Sequence variants of a minibinder against aspartate/glutamate leucyltransferase

The target is the aspartate/glutamate leucyltransferase of Hyphomonas neptunium.

Target sequence: MKFSDPHLLPAGLERSLRFYVTNPSPCPYLPDRKERKAFTNLAIPEADALHNVLSQSGFRRSQSIAYRPACTRCNACKSVRVATREYDISRNDRRVIARNAHLVRRPVAAQATREQFRLLKSYVVTRHDNGGMSDMTYRDYVAMVGGSPVQSLIFEYRDGPEPDAPLVAAAITDVLRDGLSMVYTFFDPAKTSQSLGHYLILDHIRHAHDLGLPHLYLGYWVKGSPKMDYKRRYKPLEVLDGDRWRPLRDDE

Starting binder sequence: MDDKFLEKSLEMMAYLLELSKSDLSRDERRKRFEEFLEEIAEQFPDEEDADIIREIAYALLRIFIPE

Computed backbone of the complex, before any changes:
């Protein structure tokens, strides 16, 4: 985007940019809590530039929408990103990487395939309490992947270098000016010993670092949520606090 | 939808447009906007709602008066 003069608003942006906040509804992460979201439409001509700025403001993308938590009486959801240049690989990280060294990462266009959908269905069926994702049709998946107005890729992880090697894992990943953003991941649930969720994050940290990108955006961390608490392990982890990113403290 | 957040975010964008037409420096425009957003937040009797509008305001600040 060419906002080279900080004294000027882009022509027409104020006419199309709208922020909405949802009414409270039951929280999917913490019992007896209500969730709210603030959101805006990303499907505008300046989508990539808006996505870059909103990601730094704690928003994440879902299809053509950028959203962030706006929970009433709850501040448990924290926008987090890994400092990729400072990431200190642990002994356990090395074991997980070695265990998956046979997987070949393949960036492809953000375009749905039936193979990807079959993997997604097996992934969501195996997970308990996954909500409406288990009812997803291929058309829903096409919309999820192809509805991105921003620079998005699918990273396919295959068991071998051949084009038709078995698909083991996939990540929908946005490319930002200052990093990568992991939008959604899914993997073969039968490969329980591979720690594929952890591997995908480790591989993205390494890949972002190799590209010279200082951040890997992981969406939201929710302390005490079984689904979200794992993100704290990727140190140094930064958390958005007001308008500034700061290192997450050890006592948090 | 909760319409009060849309209404106030539109007020904040109108003020940002006004600031963009001024001769003020980036730092002065940021300071003026930060004062304005606190006036907006004070109009929310629920402090959690006030925090929501502050988060929206910081997003607007990054969009229209970038670092």
């Amino acid at each position: 985007m060419k906002f080279s003069d900080p004294h000027l608003l882009p022509a027409g942006l104020e006419r199309s940019l709208r922020f909405y906040v949802t009414n409270p509804s039951p929280c999917p992460y913490l019992p007896d809590r209500k969730e709210r979201k603030a959101f805006t439409n990303l499907a505008i001509p300046e989508a990539d530039a808006l996505h870059n700025v909103l990601s730094q403001s704690g928003f994440r993308r879902s299809q053509s929408i950028a959203y962030r938590p706006a929970c009433t009486r709850c501040n448990a959801c924290k926008s987090v990103r890994v400092a990729t240049r400072e990431y200190d690989i642990s002994r356990n990280d090395r074991r997980v990487i070695a265990r998956n060294a046979h997987l070949v990462r393949r960036p492809v266009a953000a375009q749905a395939t039936r193979e990807q959908f079959r993997l997604l269905k097996s992934y969501v069926v195996t997970r308990h309490d996954n909500g409406g994702m288990s009812d997803m049709t291929y058309r829903d998946y096409v919309a999820m992947v192809g509805g991105s107005p921003v620079q998005s890729l699918i990273f396919e992880y295959r068991d071998g270098p051949e084009p038709d090697a078995p698909l083991v894992a996939a990540a929908i990943t946005d490319v930002l000016r200052d990093g990568l953003s992991m939008v959604y991941t899914f993997f073969d649930p039968a490969k329980t010993s591979q720690s594929l969720g952890h591997y995908l994050i480790l591989d993205h940290i390494r890949h972002a670092h190799d590209l010279g990108l200082p951040h890997l955006y992981l969406g939201y961390w929710v302390k005490g949520s079984p689904k979200m608490d794992y993100k704290r392990r990727y140190k140094p982890l930064e958390v958005l606090d007001g308008d500034r990113w700061r290192p997450l403290r050890d006592d948090e | 939808m909760d319409d009060k957040f849309l209404e106030k975010s539109l007020e904040m964008m109108a003020y940002l447009l006004e600031l963009s037409k001024s001769d003020l420096s980036r730092d002065e425009r940021r300071k003026r906007f930060e004062e304005f957003l606190e006036e907006i937040a004070e109009q929310f009797p629920d402090e959690e709602d006030a925090d929501i509008i502050r988060e929206i305001a910081y997003a607007l600040l990054r969009i229209f008066i970038p670092e």

All structures and changes in binding described here come from prediction, not measurement.

Given L6->P/R29->K, the model expects weaker binding than for the starting design, our first incumbent. In binder helix 1, P6 lies against target R18 and Y20 as leucine did, while position 29 in helix 2 gives up only a glancing contact with target H7. Elsewhere, binder D2 loses its backbone hydrogen bond to target V21, and binder R62 and I63 lose packing against target S57 and L50. Proline may distort the helix, although the two mutations are not tested separately.

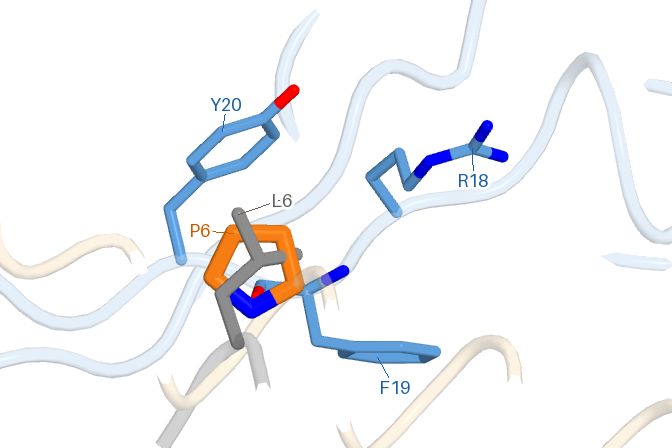
L6->P beside target R18, F19 and Y20, with the old side chain in gray, the new one in orange and target residues in blue. The close-ups each come from a single predicted structure, whose polar contacts are dashed; some don't hold up in repeat predictions, and the text doesn't count them.

With I63->M/F64->W, the binder likely ranks below the incumbent. Both positions lie near the end of helix 3, where I63 meets target L50 and V53, and F64 sits among target L9, P10, L13 and L17. The variant cannot be placed reliably on the target, so its contacts are unknown. Both replacements are hydrophobic, which suggests that shape also matters on this nonpolar surface.

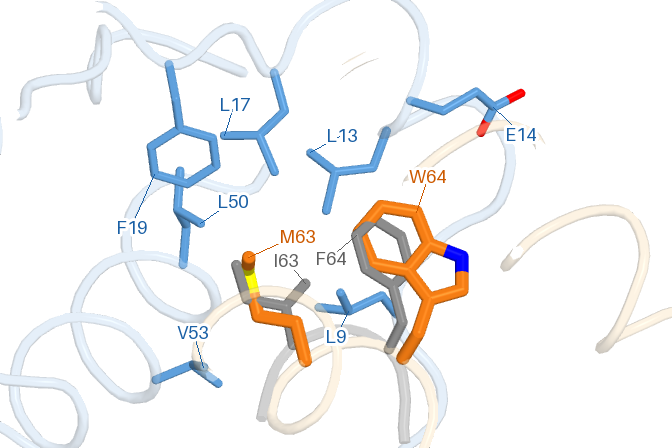
I63->M/F64->W with target L9, L13, E14, L17, F19, L50 and V53.

Relative to the incumbent, M13->Y/F64->W is predicted to make a much poorer binder. M13 in binder helix 1 originally rests against target L17, which binder F64 also touches. Two bulkier aromatic residues could crowd this spot, but there is no dependable model of the complex to confirm it. W64 is common to this variant and the previous one, making it a suspect without isolating its effect.

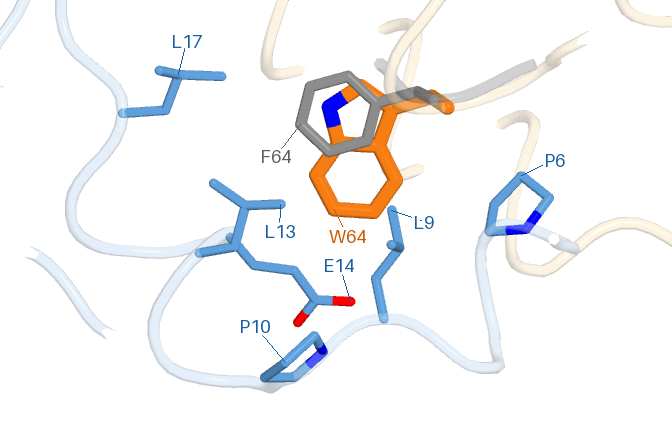
F64->W with target P6, L9, P10, L13, E14 and L17.

Given S9->D, binding is expected to diminish. S9 in binder helix 1 only grazes target F19, and the variant's position on the target is uncertain. A plausible reason for the loss is the cost of stripping water from a carboxylate beside a nonpolar ring.

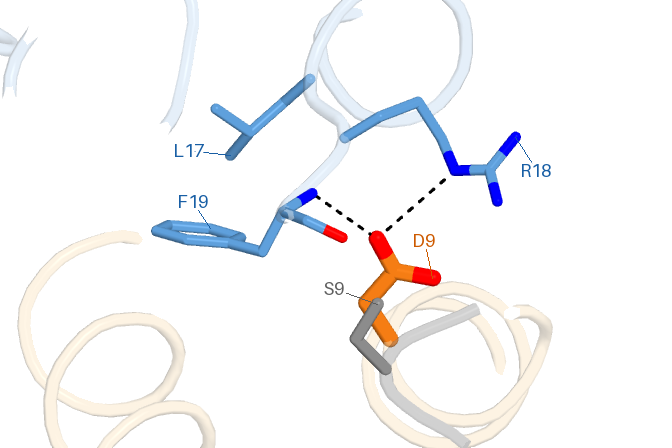
S9->D near target L17, R18 and F19.

With R26->Y/L60->I, the binder likely ranks far above the incumbent. R26 in helix 2 brushes target H7, whereas Y26 has no consistent partner on the target. In helix 3, I60 packs against target F19, as leucine did. Binder L17 gains contact with target E14, but binder R30 approaches the like charge of target R244, and some contacts disappear, including that of binder F64 with target L13. These shifts do not explain so large a gain, and neither mutation can take the credit alone. Both are carried forward in the new incumbent.

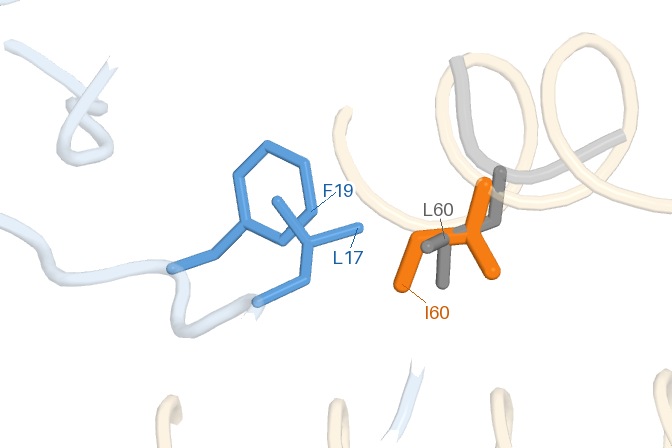
L60->I beside target L17 and F19.

Compared with this incumbent, R30->H gives a far poorer binder in the model. R30 in binder helix 2 forms a salt bridge with target D243, despite lying near target R244. Histidine is shorter and mostly uncharged, and it scarcely reaches D243. The salt bridge appears to be worth more than any relief from repulsion between the arginines.

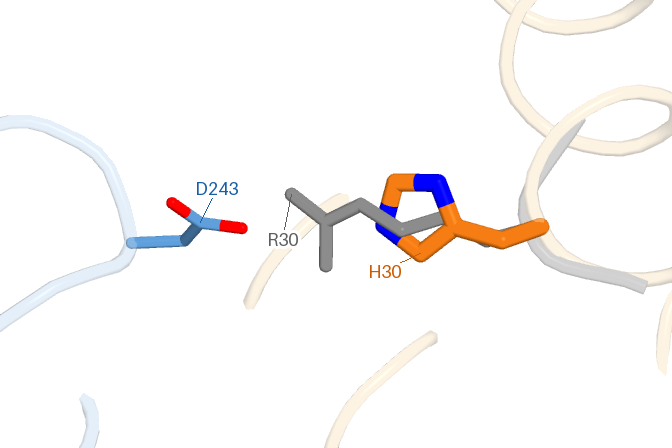
R30->H with target D243.

Given L6->Q, the model expects greatly diminished binding. Binder L6 lies against both target R18 and Y20, while glutamine keeps only the contact with R18. A polar amide is probably a poor substitute for leucine against a tyrosine ring and the hydrocarbon stem of an arginine.

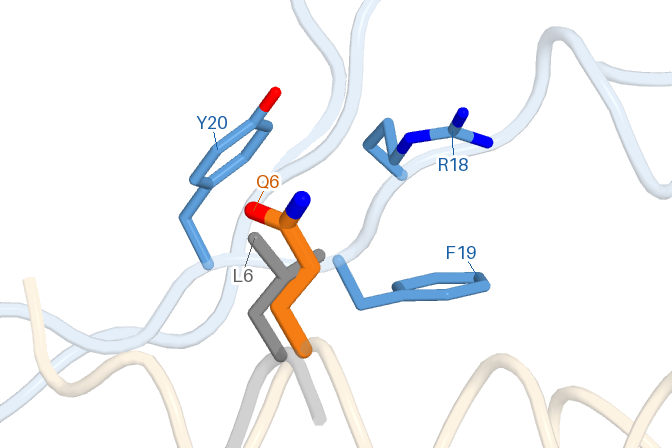
L6->Q beside target R18, F19 and Y20.

With Y58->H, the binder likely falls well below the incumbent. Y58 in helix 3 leans against target D243, but the smaller histidine makes no lasting contact. Binder F64 picks up packing against target L13 and L17, evidently without making up the difference. The reach of the tyrosine seems to matter here.

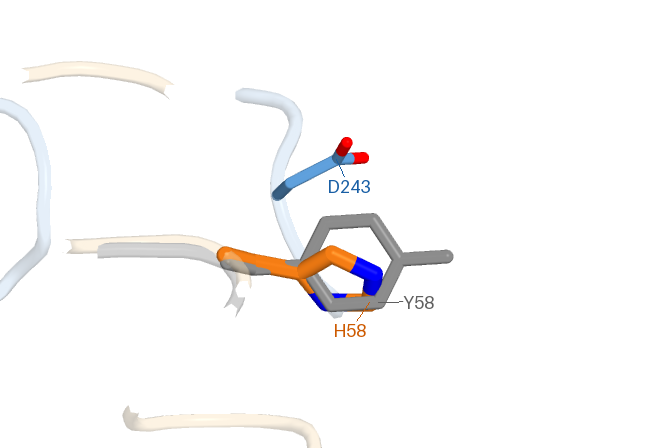
Y58->H with target D243.

Relative to the incumbent, S9->W yields a much weaker predicted binder. Serine's light touch on target F19 might suggest room to spare, yet the tryptophan variant has no convincing bound arrangement. Since both a charged residue and a large aromatic one fare worse, binder position 9 may be a tight space best suited to a small, neutral side chain.

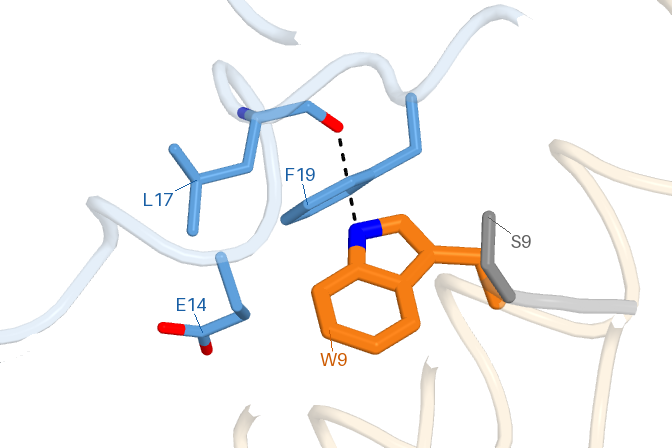
S9->W near target E14, L17 and F19.

Given F5->D, computed binding drops sharply. F5 in binder helix 1 covers target V21, a pairing of two hydrophobic side chains. The model cannot settle where the variant sits, but aspartate presumably removes that nonpolar contact and introduces a charge that valine cannot stabilize.

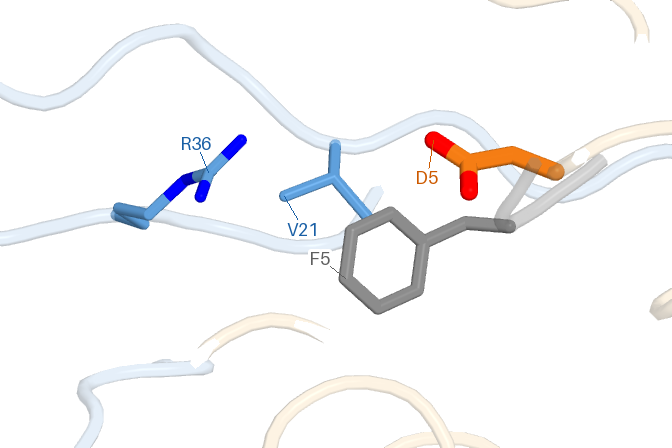
F5->D with target V21 and R36.

With A59->Q, the binder likely ranks alongside the incumbent. A59 in helix 3 only skims target S57 and F59, whereas glutamine reaches target F19, L54 and F59 and hydrogen bonds to S57. Elsewhere, binder D51 gains a salt bridge with target R73, but binder R30 loses its bridge to target D243 and binder I56 leaves target A38. The gains and losses may cancel, so a side chain with more contacts need not make a better design. A59 is retained.

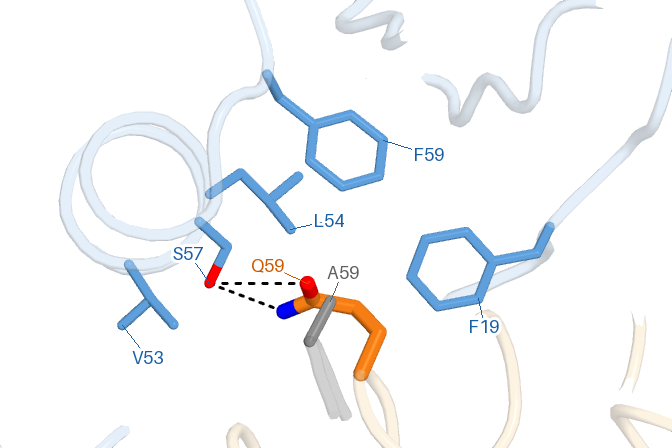
A59->Q among target F19, V53, L54, S57 and F59.

Set against the incumbent, R62->Y is predicted to make a far poorer binder. R62 in binder helix 3 lies along target V53 and Q56 and hydrogen bonds to target S57 and the backbone of D243. Tyrosine exchanges these contacts for packing and a hydrogen bond with D243 alone, while binder I63 gains contact with target L17. The large, rigid ring may fit awkwardly, although the contacts do not establish this.

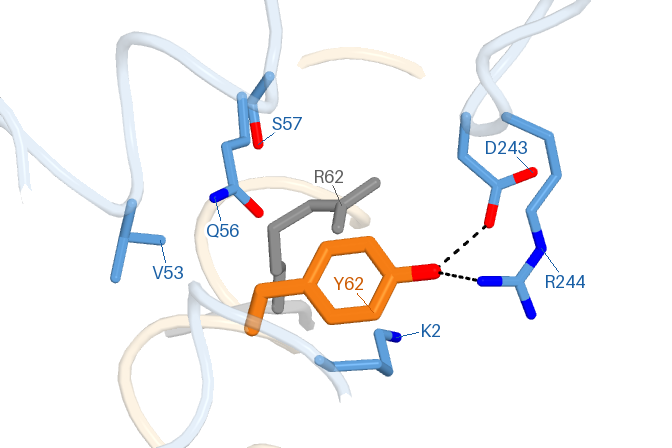
R62->Y with target K2, V53, Q56, S57, D243 and R244.

Given R62->H, the model expects improved binding. Histidine also leaves target V53, Q56 and S57 to pack against and hydrogen bond with target D243, and binder D51 gains a salt bridge to target R73. Tyrosine makes the same kinds of contact with D243, so those contacts cannot explain the opposite outcomes. Perhaps the compact imidazole makes them with less strain. This variant becomes the incumbent.

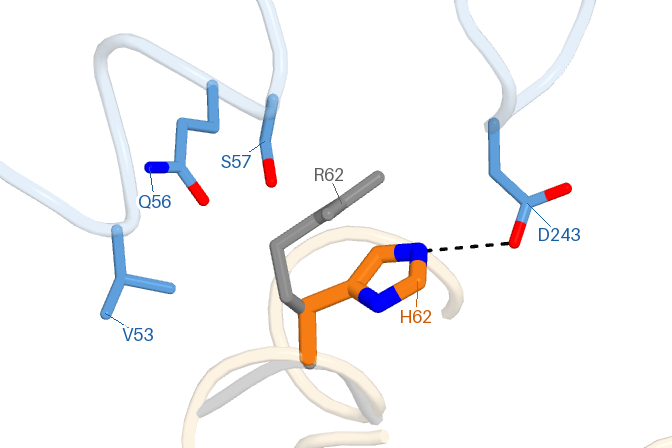
R62->H with target V53, Q56, S57 and D243.

With L17->V/I60->L, the binder likely stands level with the incumbent. V17 in helix 1 preserves the contact with target E14, L60 preserves that with target F19, and binder F64 gains contact with target L17. Both sites seem to tolerate similar aliphatic residues, unless opposing effects cancel. Restoring leucine here without evident cost also cautions against crediting I60 alone for the gain from R26->Y/L60->I. The incumbent keeps L17 and I60.

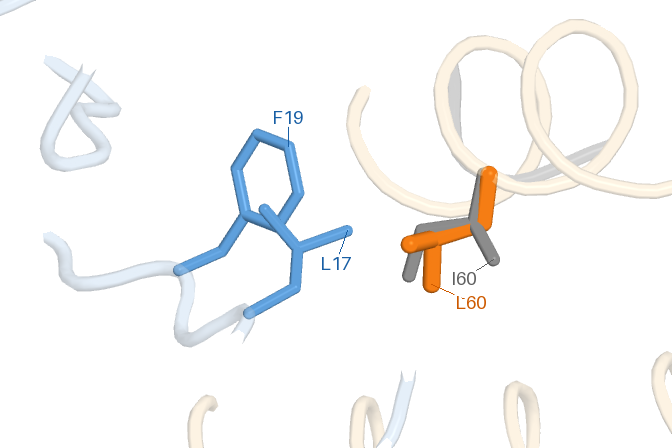
I60->L beside target L17 and F19.

Relative to the incumbent, E55->I makes a better binder in the model. E55 in helix 3 forms a salt bridge with target R68 and touches target T72. Isoleucine instead packs against target R68 and A70, and the bridge between binder D51 and target R73 also disappears. Exposed salt bridges often contribute little because water competes for the charges, so covering alanine and the arginine stem with a nonpolar group may be worth more. I55 is carried forward.

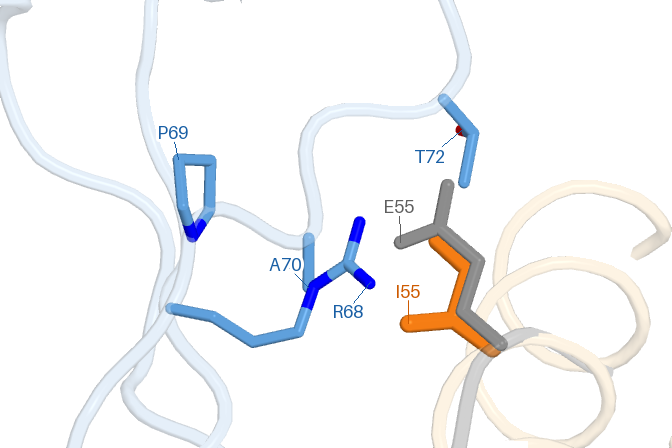
E55->I beside target R68, P69, A70 and T72.

Given I55->W, binding is expected to weaken. Tryptophan keeps the contacts with target R68 and A70 and extends to C71 and T72, while binder E48 gains a hydrogen bond to target T72. However, binder D51 loses contact with T72, and binder I63, farther along helix 3, parts from target L17 and F19. The bulky ring may shift the helix, gaining local contact at the expense of packing elsewhere. I55 stays.

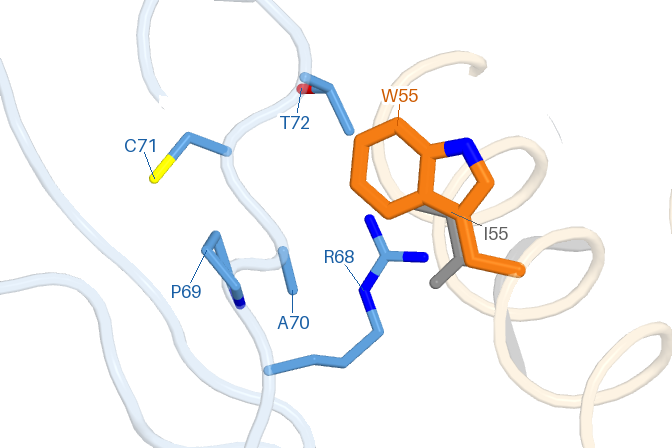
I55->W beside target R68, P69, A70, C71 and T72.

The best design overall carries R26->Y/E55->I/L60->I/R62->H. It is predicted to bind far better than the starting design, and its interface is modelled with confidence.

Final binder sequence: MDDKFLEKSLEMMAYLLELSKSDLSYDERRKRFEEFLEEIAEQFPDEEDADIIRIIAYAILHIFIPE

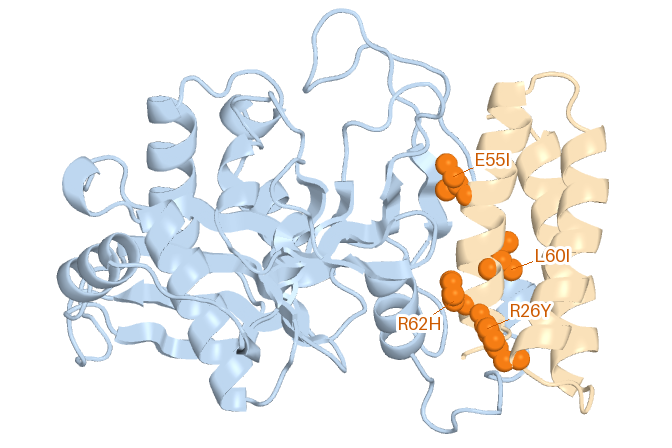
The whole final complex, with the target in pale blue, the binder in pale orange and the side chains that differ from the start as orange spheres.

Against this target, the predictions favor a binder that covers the stretch from target L17 to V21 with well-fitted hydrophobic side chains. In binder helix 1, this means F5 against target V21 and L6 against target R18 and Y20, with a small, neutral residue at position 9. In helix 3, binder I56, I60 and I63 gather around target F19, with leucine apparently also acceptable at 60, and binder F64 meets target L9. A medium-sized, branched nonpolar residue is preferred at binder position 55, against target R68 and A70.

The other focus is target D243, where the predictions favor arginine at binder position 30 for a salt bridge, tyrosine at 58 for packing and histidine at 62 for a hydrogen bond. Binder E48, D49 and E67 pair with target R73, R36 and R244, though their importance is untested, and any contribution from binder Y26 remains unexplained. The predictions argue against polar or charged replacements at binder positions 5 and 6, charge or bulk at 9, histidine at 30 or 58, and large rings at 55 or 62. Proline at 6 and tryptophan at 64 also look unfavorable, although each is seen only together with another mutation.